A glutamate stands out on this target, the third of four consecutive acidic residues that run from a loop into a strand. The protein is translation initiation factor 1A from the Asgard group, and our binder is a nanobody.

Here is the target: MSPRRKDSSETETFRVRTPRRQDGEIFGIIIQMLGHDRVRVRCEDEEIRVGRIPGRMKKRVWMRVGDTVLVVPWAFQSDEKCDVVWRYRNNEIEWLKSRGILKMF

And here is the starting nanobody: QVQLQESGGGLVQAGGSLRLSCAASGSIFSANRMGWYRQAPGKQRELVAAISSLGLTTYANSVKGRFTISRDNAANTVYLQMNSLKPEDTAVYYCNVKRINSSGERYQYWGQGTQVTVSS

Every structure and every verdict on binding that follows is computed, and none is measured. Numbering runs sequentially along each chain, without an antibody scheme.

Our glutamate is the target's Glu46, flanked by Glu44, Asp45 and Glu47. All mutations are in the nanobody, and the residues they touch are the target's unless I say otherwise. We compare each candidate with the parent, the best design so far.

## Candidate 1: position 101

We begin in CDR3 with asparagine 101 to valine. The asparagine only grazes Arg42. There is reason to expect that this makes binding neither stronger nor weaker. Valine finds no lasting contact, and the nanobody's Asn32 lets go of Glu46 at no apparent cost. We keep the parent.

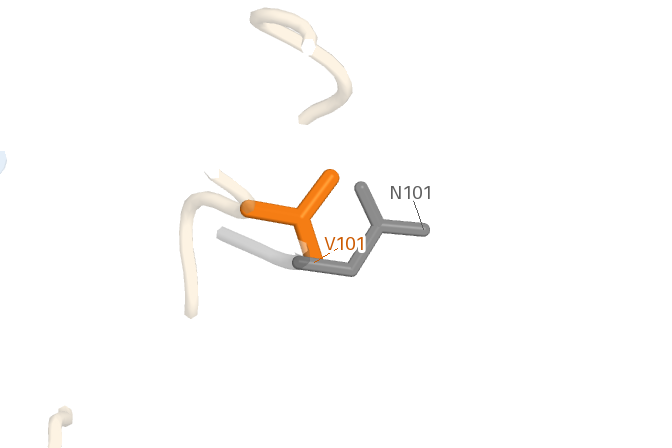
Asparagine 101 to valine, with the old side chain gray and the new one orange; target residues, blue in these close-ups, are too distant to draw here. Throughout, dashed lines are the polar contacts of just the one model drawn; the discussion ignores those that don't recur across predictions.

## Candidate 2: position 56

Next is leucine 56 to proline in CDR2, where the leucine rests against Glu44 and Asp45. With proline in place, the binder is predicted to underperform the parent badly. No reliable complex emerges. Proline constrains the backbone and may distort the loop, so leucine stays.

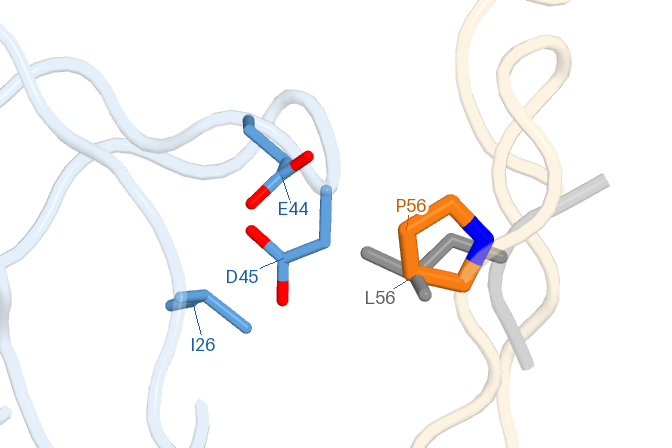
Leucine 56 to proline, with the target's Ile26, Glu44 and Asp45.

## Candidate 3: positions 104 and 106

Here CDR3 takes glycine 104 to asparagine and arginine 106 to glutamine. The glycine skims Arg42 and Ile48, while the arginine forms a salt bridge with Glu47. The pair is a large predicted gain for binding. Asn104 lies against Ile31 and hydrogen-bonds to Arg42, and Gln106 holds Glu47 through a hydrogen bond. Filling the space beside glycine may help, as may shedding positive charge near Arg42, but we cannot divide the credit. Both mutations enter the parent.

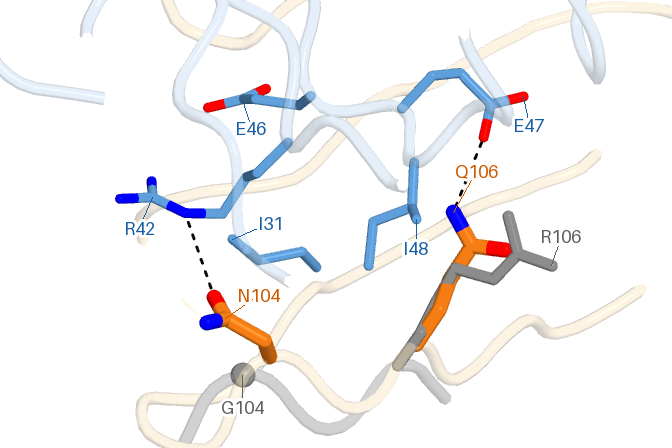
Glycine 104 to asparagine and arginine 106 to glutamine, with the target's Ile31, Arg42 and Glu47.

## Candidate 4: positions 33 and 53

Now take arginine 33 to histidine in CDR1, with serine 53 to phenylalanine in CDR2. The arginine forms salt bridges with Asp45 and Glu47, and the serine hydrogen-bonds to Glu46 through backbone and side chain. If I had to sum up the prediction, it'd be much worse. The binder has no convincing placement. Histidine is shorter and mostly uncharged, and phenylalanine lacks the hydroxyl, so either could undo the grip. We drop both.

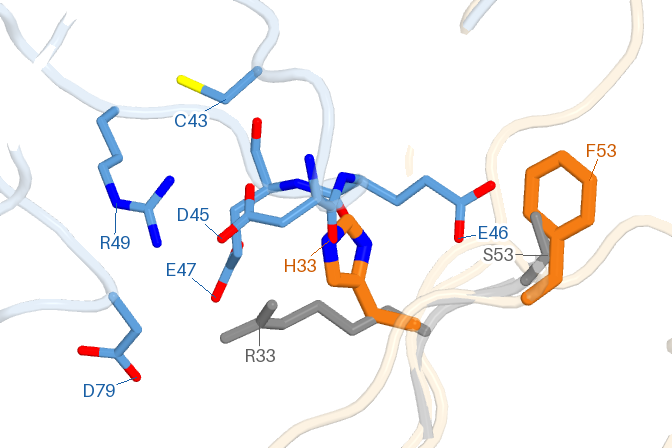
Arginine 33 to histidine and serine 53 to phenylalanine, laid onto the parent's pose beside the target's Asp45, Glu46 and Glu47.

## Candidate 5: position 100

Consider isoleucine 100 to tyrosine. This CDR3 isoleucine nestles among Arg42, Glu46, Glu47 and Ile48. There is reason to expect weaker binding. Tyrosine hydrogen-bonds to the backbone of the last three, but leaves Arg42, and the nanobody's Gln106 loses its bond to Glu47. A compact hydrophobic shape probably fits better, and we keep it.

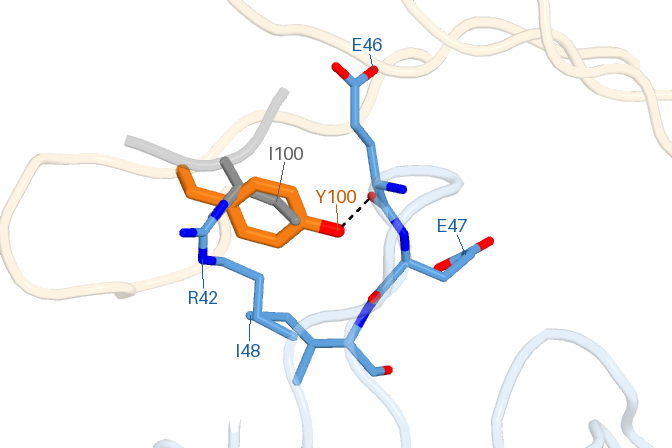
Isoleucine 100 to tyrosine, with the target's Arg42, Glu46, Glu47 and Ile48.

## Candidate 6: position 54

In CDR2 we try leucine 54 to lysine. The leucine hardly reaches Lys103 and Met104. With lysine in place, the modelled binder appears to outbind the parent. Lysine hydrogen-bonds to the Met104 backbone, and the nanobody's framework Leu47 settles against Asp79. A polar side chain may suit this edge better than a leucine with little to cover. Lys54 carries forward.

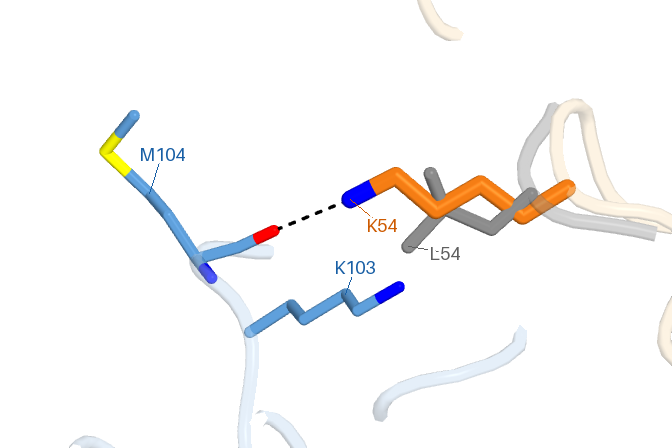
Leucine 54 to lysine, with the target's Lys103 and Met104.

## Candidate 7: positions 52 and 56

This candidate pairs serine 52 to glutamine with leucine 56 to tyrosine. Both CDR2 residues touch Asp45, and the leucine also touches Glu44. Together the mutations are a large predicted loss for binding. No trustworthy pose appears. Two larger side chains may crowd the acidic loop, though I cannot blame either alone. The parent stands.

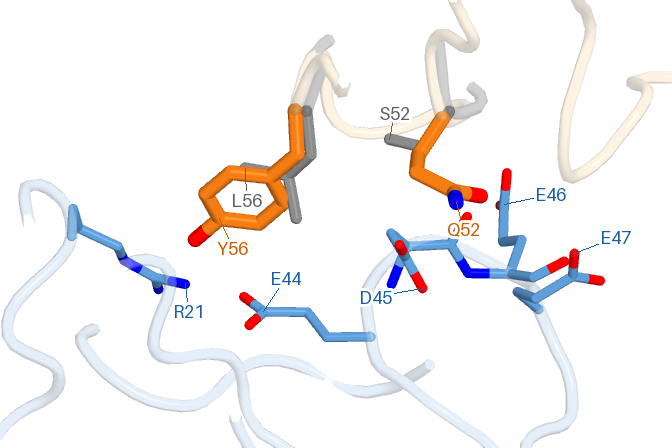
Serine 52 to glutamine and leucine 56 to tyrosine, laid onto the parent's pose near the target's Glu44, Asp45 and Glu46.

## Candidate 8: position 52

Now we change serine 52 to tyrosine alone, again starting from its contact with Asp45. In a word, the prediction is worse, and by a wide margin. Tyrosine lies against Glu46 and Glu47 and hydrogen-bonds to the latter. The nanobody's Arg33 loses its bonds to Asp45 and picks up Asp79. Bulk here seems to force a poorer arrangement, so serine remains.

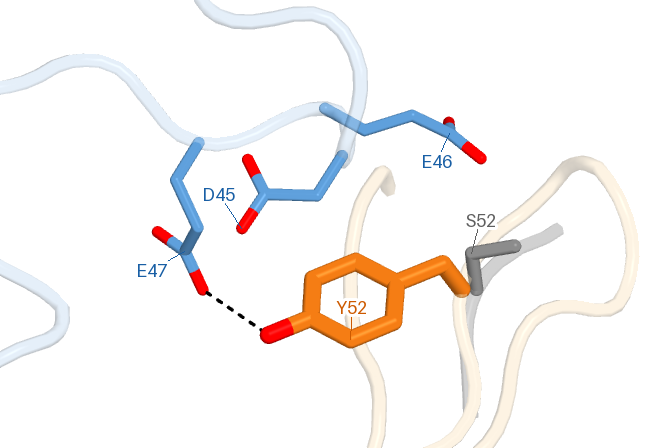
Serine 52 to tyrosine, with the old binder laid onto the new pose beside the target's Asp45, Glu46 and Glu47.

## Candidate 9: position 58

Further along CDR2 comes threonine 58 to asparagine. The threonine just brushes Asp45 and Ser78. There is reason to expect that this strengthens binding. Asparagine hydrogen-bonds to Ser78, probably because its amide reaches farther. The nanobody's Arg33 gives up its bonds to Asp45, but also escapes the like charge of the target's Arg49. Asn58 joins the parent.

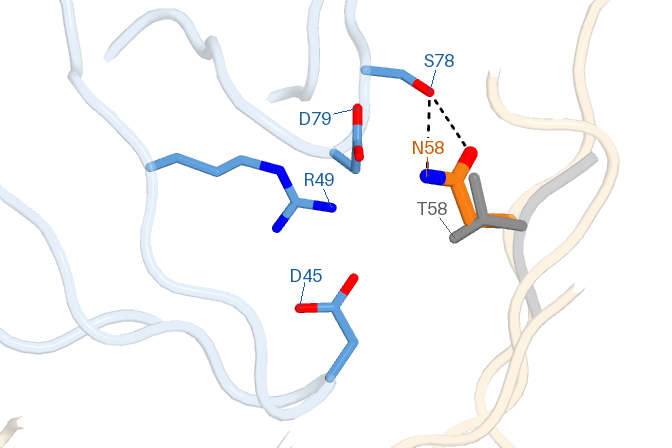
Threonine 58 to asparagine, with the target's Asp45, Arg49, Ser78 and Asp79.

## Candidate 10: positions 50 and 56

We combine alanine 50 to serine with leucine 56 to isoleucine, both in CDR2. The alanine grazes Glu47, and the leucine leans on Glu44 and Asp45. With these in place, the modelled binder appears to underperform the parent. Both new residues keep the old contacts, which leaves the decline unexplained. Neither is kept.

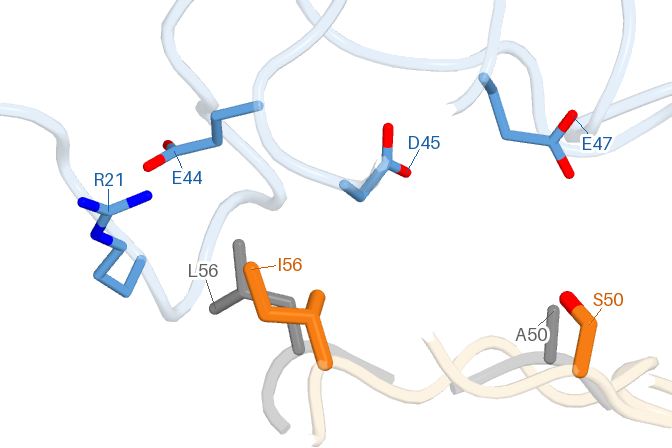
Alanine 50 to serine and leucine 56 to isoleucine, with the target's Glu44, Asp45 and Glu47.

## Candidate 11: position 50

Here is alanine 50 to serine by itself, at that same faint contact with Glu47. It is a predicted loss for binding, so it could account for the previous result. Serine still scarcely meets Glu47, and the nanobody's Arg33 even regains a bond to the Asp45 backbone. The contacts offer no explanation, though an unpartnered hydroxyl might be costly. Alanine stays.

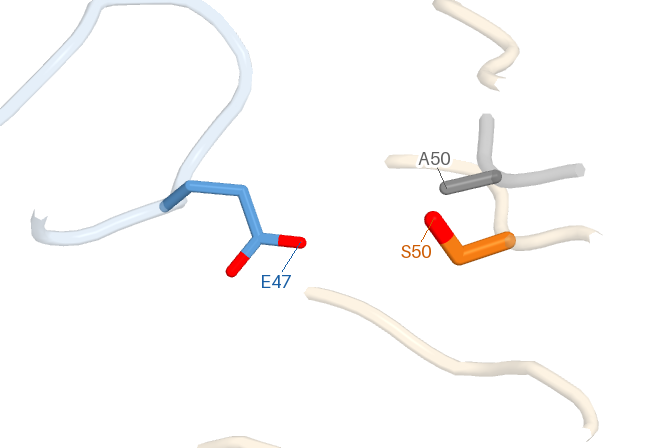
Alanine 50 to serine, with the target's Glu47.

## Candidate 12: position 31

In CDR1 we make alanine 31 to arginine. The alanine has only a glancing contact with Glu46. My one word for this prediction would be neutral. Arginine hydrogen-bonds to the Met104 backbone, but an exposed bond from such a flexible side chain may be worth little. The parent is unchanged.

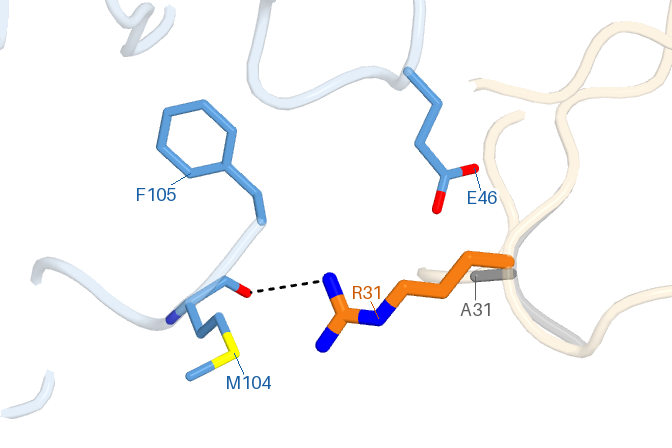
Alanine 31 to arginine, with the target's Glu46, Met104 and Phe105.

## Candidate 13: position 58

Next comes asparagine 58 to tryptophan, replacing the residue that hydrogen-bonds to Ser78. There is reason to expect that binding weakens. The ring touches Ser78 without that bond, and the nanobody's Tyr37 no longer rests against Asp79. This loop probably prefers a modest polar partner, so we retain asparagine.

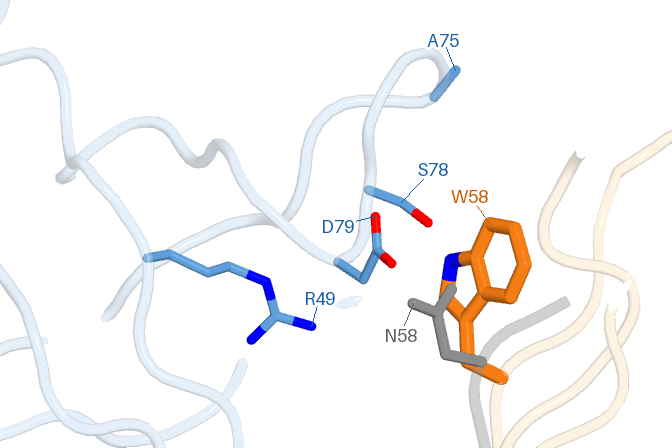
Asparagine 58 to tryptophan, with the target's Arg49, Ala75, Ser78 and Asp79.

## Candidate 14: positions 31 and 56

Take alanine 31 to lysine with leucine 56 to phenylalanine. The alanine skims Glu46, and the leucine covers Glu44 and Asp45. With both in place, the binder is predicted to match the parent. Lysine adds no firm contact, while phenylalanine extends the leucine's footprint to Arg21 and Ile26. There seems to be room for a ring, but no clear benefit, and we keep the parent.

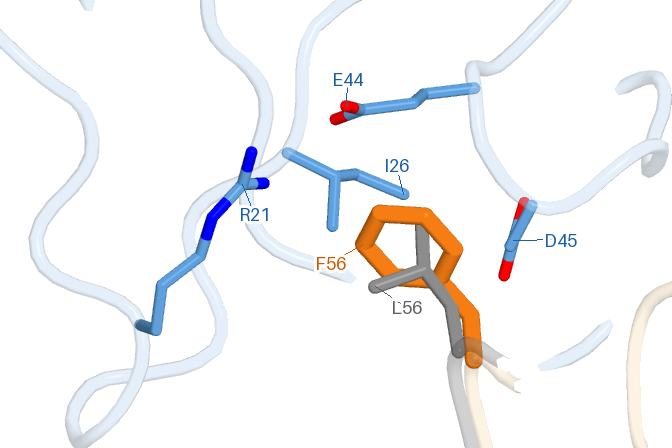
Leucine 56 to phenylalanine, with the target's Arg21, Ile26, Glu44 and Asp45.

## Candidate 15: positions 100 and 106

Back in CDR3, we pair isoleucine 100 to glutamine with glutamine 106 to histidine. The isoleucine spans Arg42 and Glu46 through Ile48, while Gln106 by now only brushes Glu47 and Ile48. The pair is a large predicted loss for binding. Gln100 retains just Arg42, and His106 meets Ile48. I suspect the lost hydrophobic packing, though the two mutations are not separated. Both are discarded.

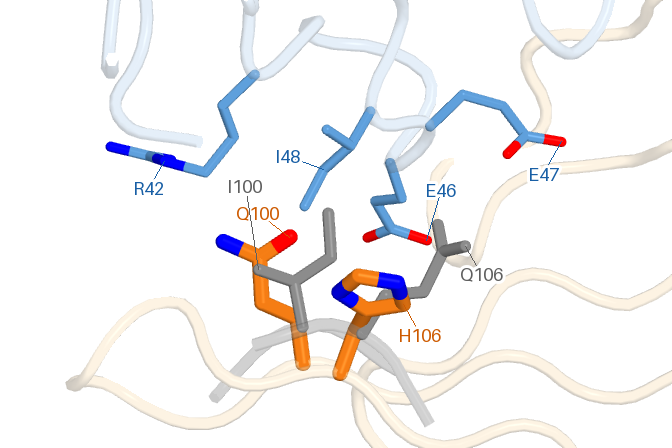
Isoleucine 100 to glutamine and glutamine 106 to histidine, with the target's Arg42, Glu46, Glu47 and Ile48.

## Candidate 16: positions 54 and 98

Now we have lysine 54 to glutamine and lysine 98 to arginine. Lys54 bonds to the Met104 backbone, and Lys98, in CDR3, forms salt bridges with Glu47 and Asp79. Summed up in a word, the prediction is neutral. Arginine preserves both bridges, while glutamine has no stable contact. That suggests the Met104 bond is dispensable, unless the arginine compensates. The parent stays.

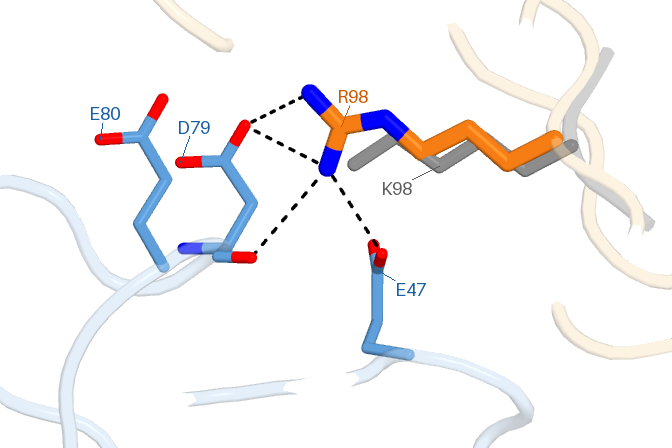
Lysine 98 to arginine, with the target's Glu47, Asp79 and Glu80.

## Candidate 17: positions 98 and 100

This candidate carries lysine 98 to alanine and isoleucine 100 to arginine. The lysine bridges Glu47 and Asp79, and the isoleucine fits among Arg42, Glu46, Glu47 and Ile48. There is reason to expect far weaker binding. Alanine loses both bridges. Arginine still touches Arg42 and Ile48, but brings positive charge right beside the former. Either change could hurt, and we keep neither.

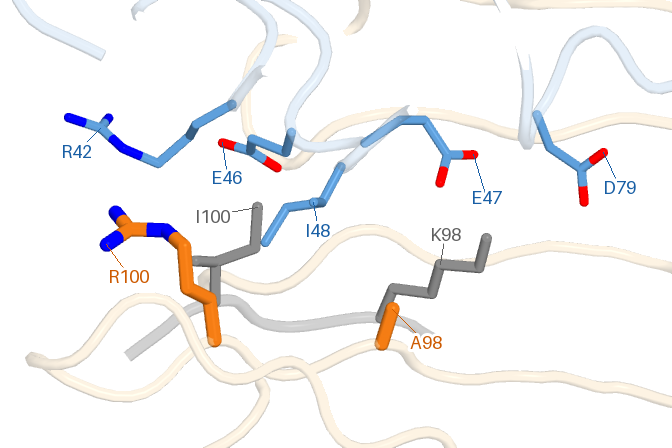
Lysine 98 to alanine and isoleucine 100 to arginine, with the target's Arg42, Glu47, Ile48 and Asp79.

## What the target asks for

The best design is candidate 9, carrying leucine 54 to lysine, threonine 58 to asparagine, glycine 104 to asparagine and arginine 106 to glutamine. It is predicted to bind far better than the starting nanobody, with a confidently modelled interface.

Here is its sequence: QVQLQESGGGLVQAGGSLRLSCAASGSIFSANRMGWYRQAPGKQRELVAAISSKGLTNYANSVKGRFTISRDNAANTVYLQMNSLKPEDTAVYYCNVKRINSSNEQYQYWGQGTQVTVSS

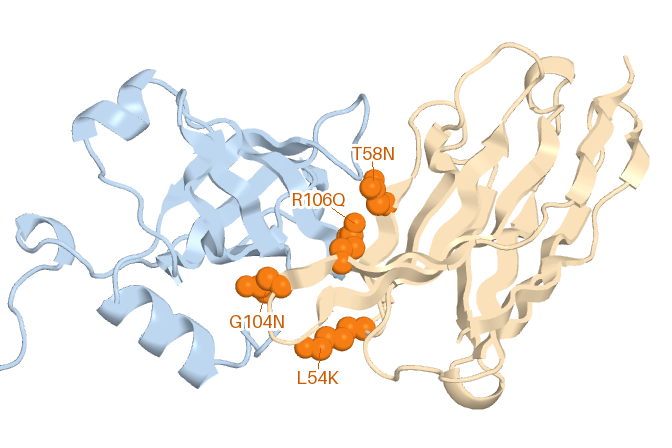
The whole final complex, with the target pale blue, the binder pale orange and the side chains that differ from the start as orange spheres.

The predictions favor positive charge where it has an acidic partner: the binder's Arg33 against the target's Glu47, and lysine or arginine at binder position 98 between Glu47 and Asp79. Around our opening glutamate, Glu46, they favor the binder's small Ser52 and Ser53 and its compact, hydrophobic Ile100. The binder's Leu56 covers Glu44 and Asp45, while its framework Tyr37 and Leu47 meet Asp79.

At the edges, they favor polar side chains on the binder: Asn58 toward Ser78, Lys54 toward Met104, and Asn104 toward Ile31 and Arg42, adopted together with Gln106.

In the binder, they argue against large rings at 52, 58 and 100, proline at 56 and serine at 50. Paired mutations also caution against removing the charge at 33 or 98, or making 100 polar. An added hydrogen bond seems to help little if it disturbs the fit around the acidic stretch.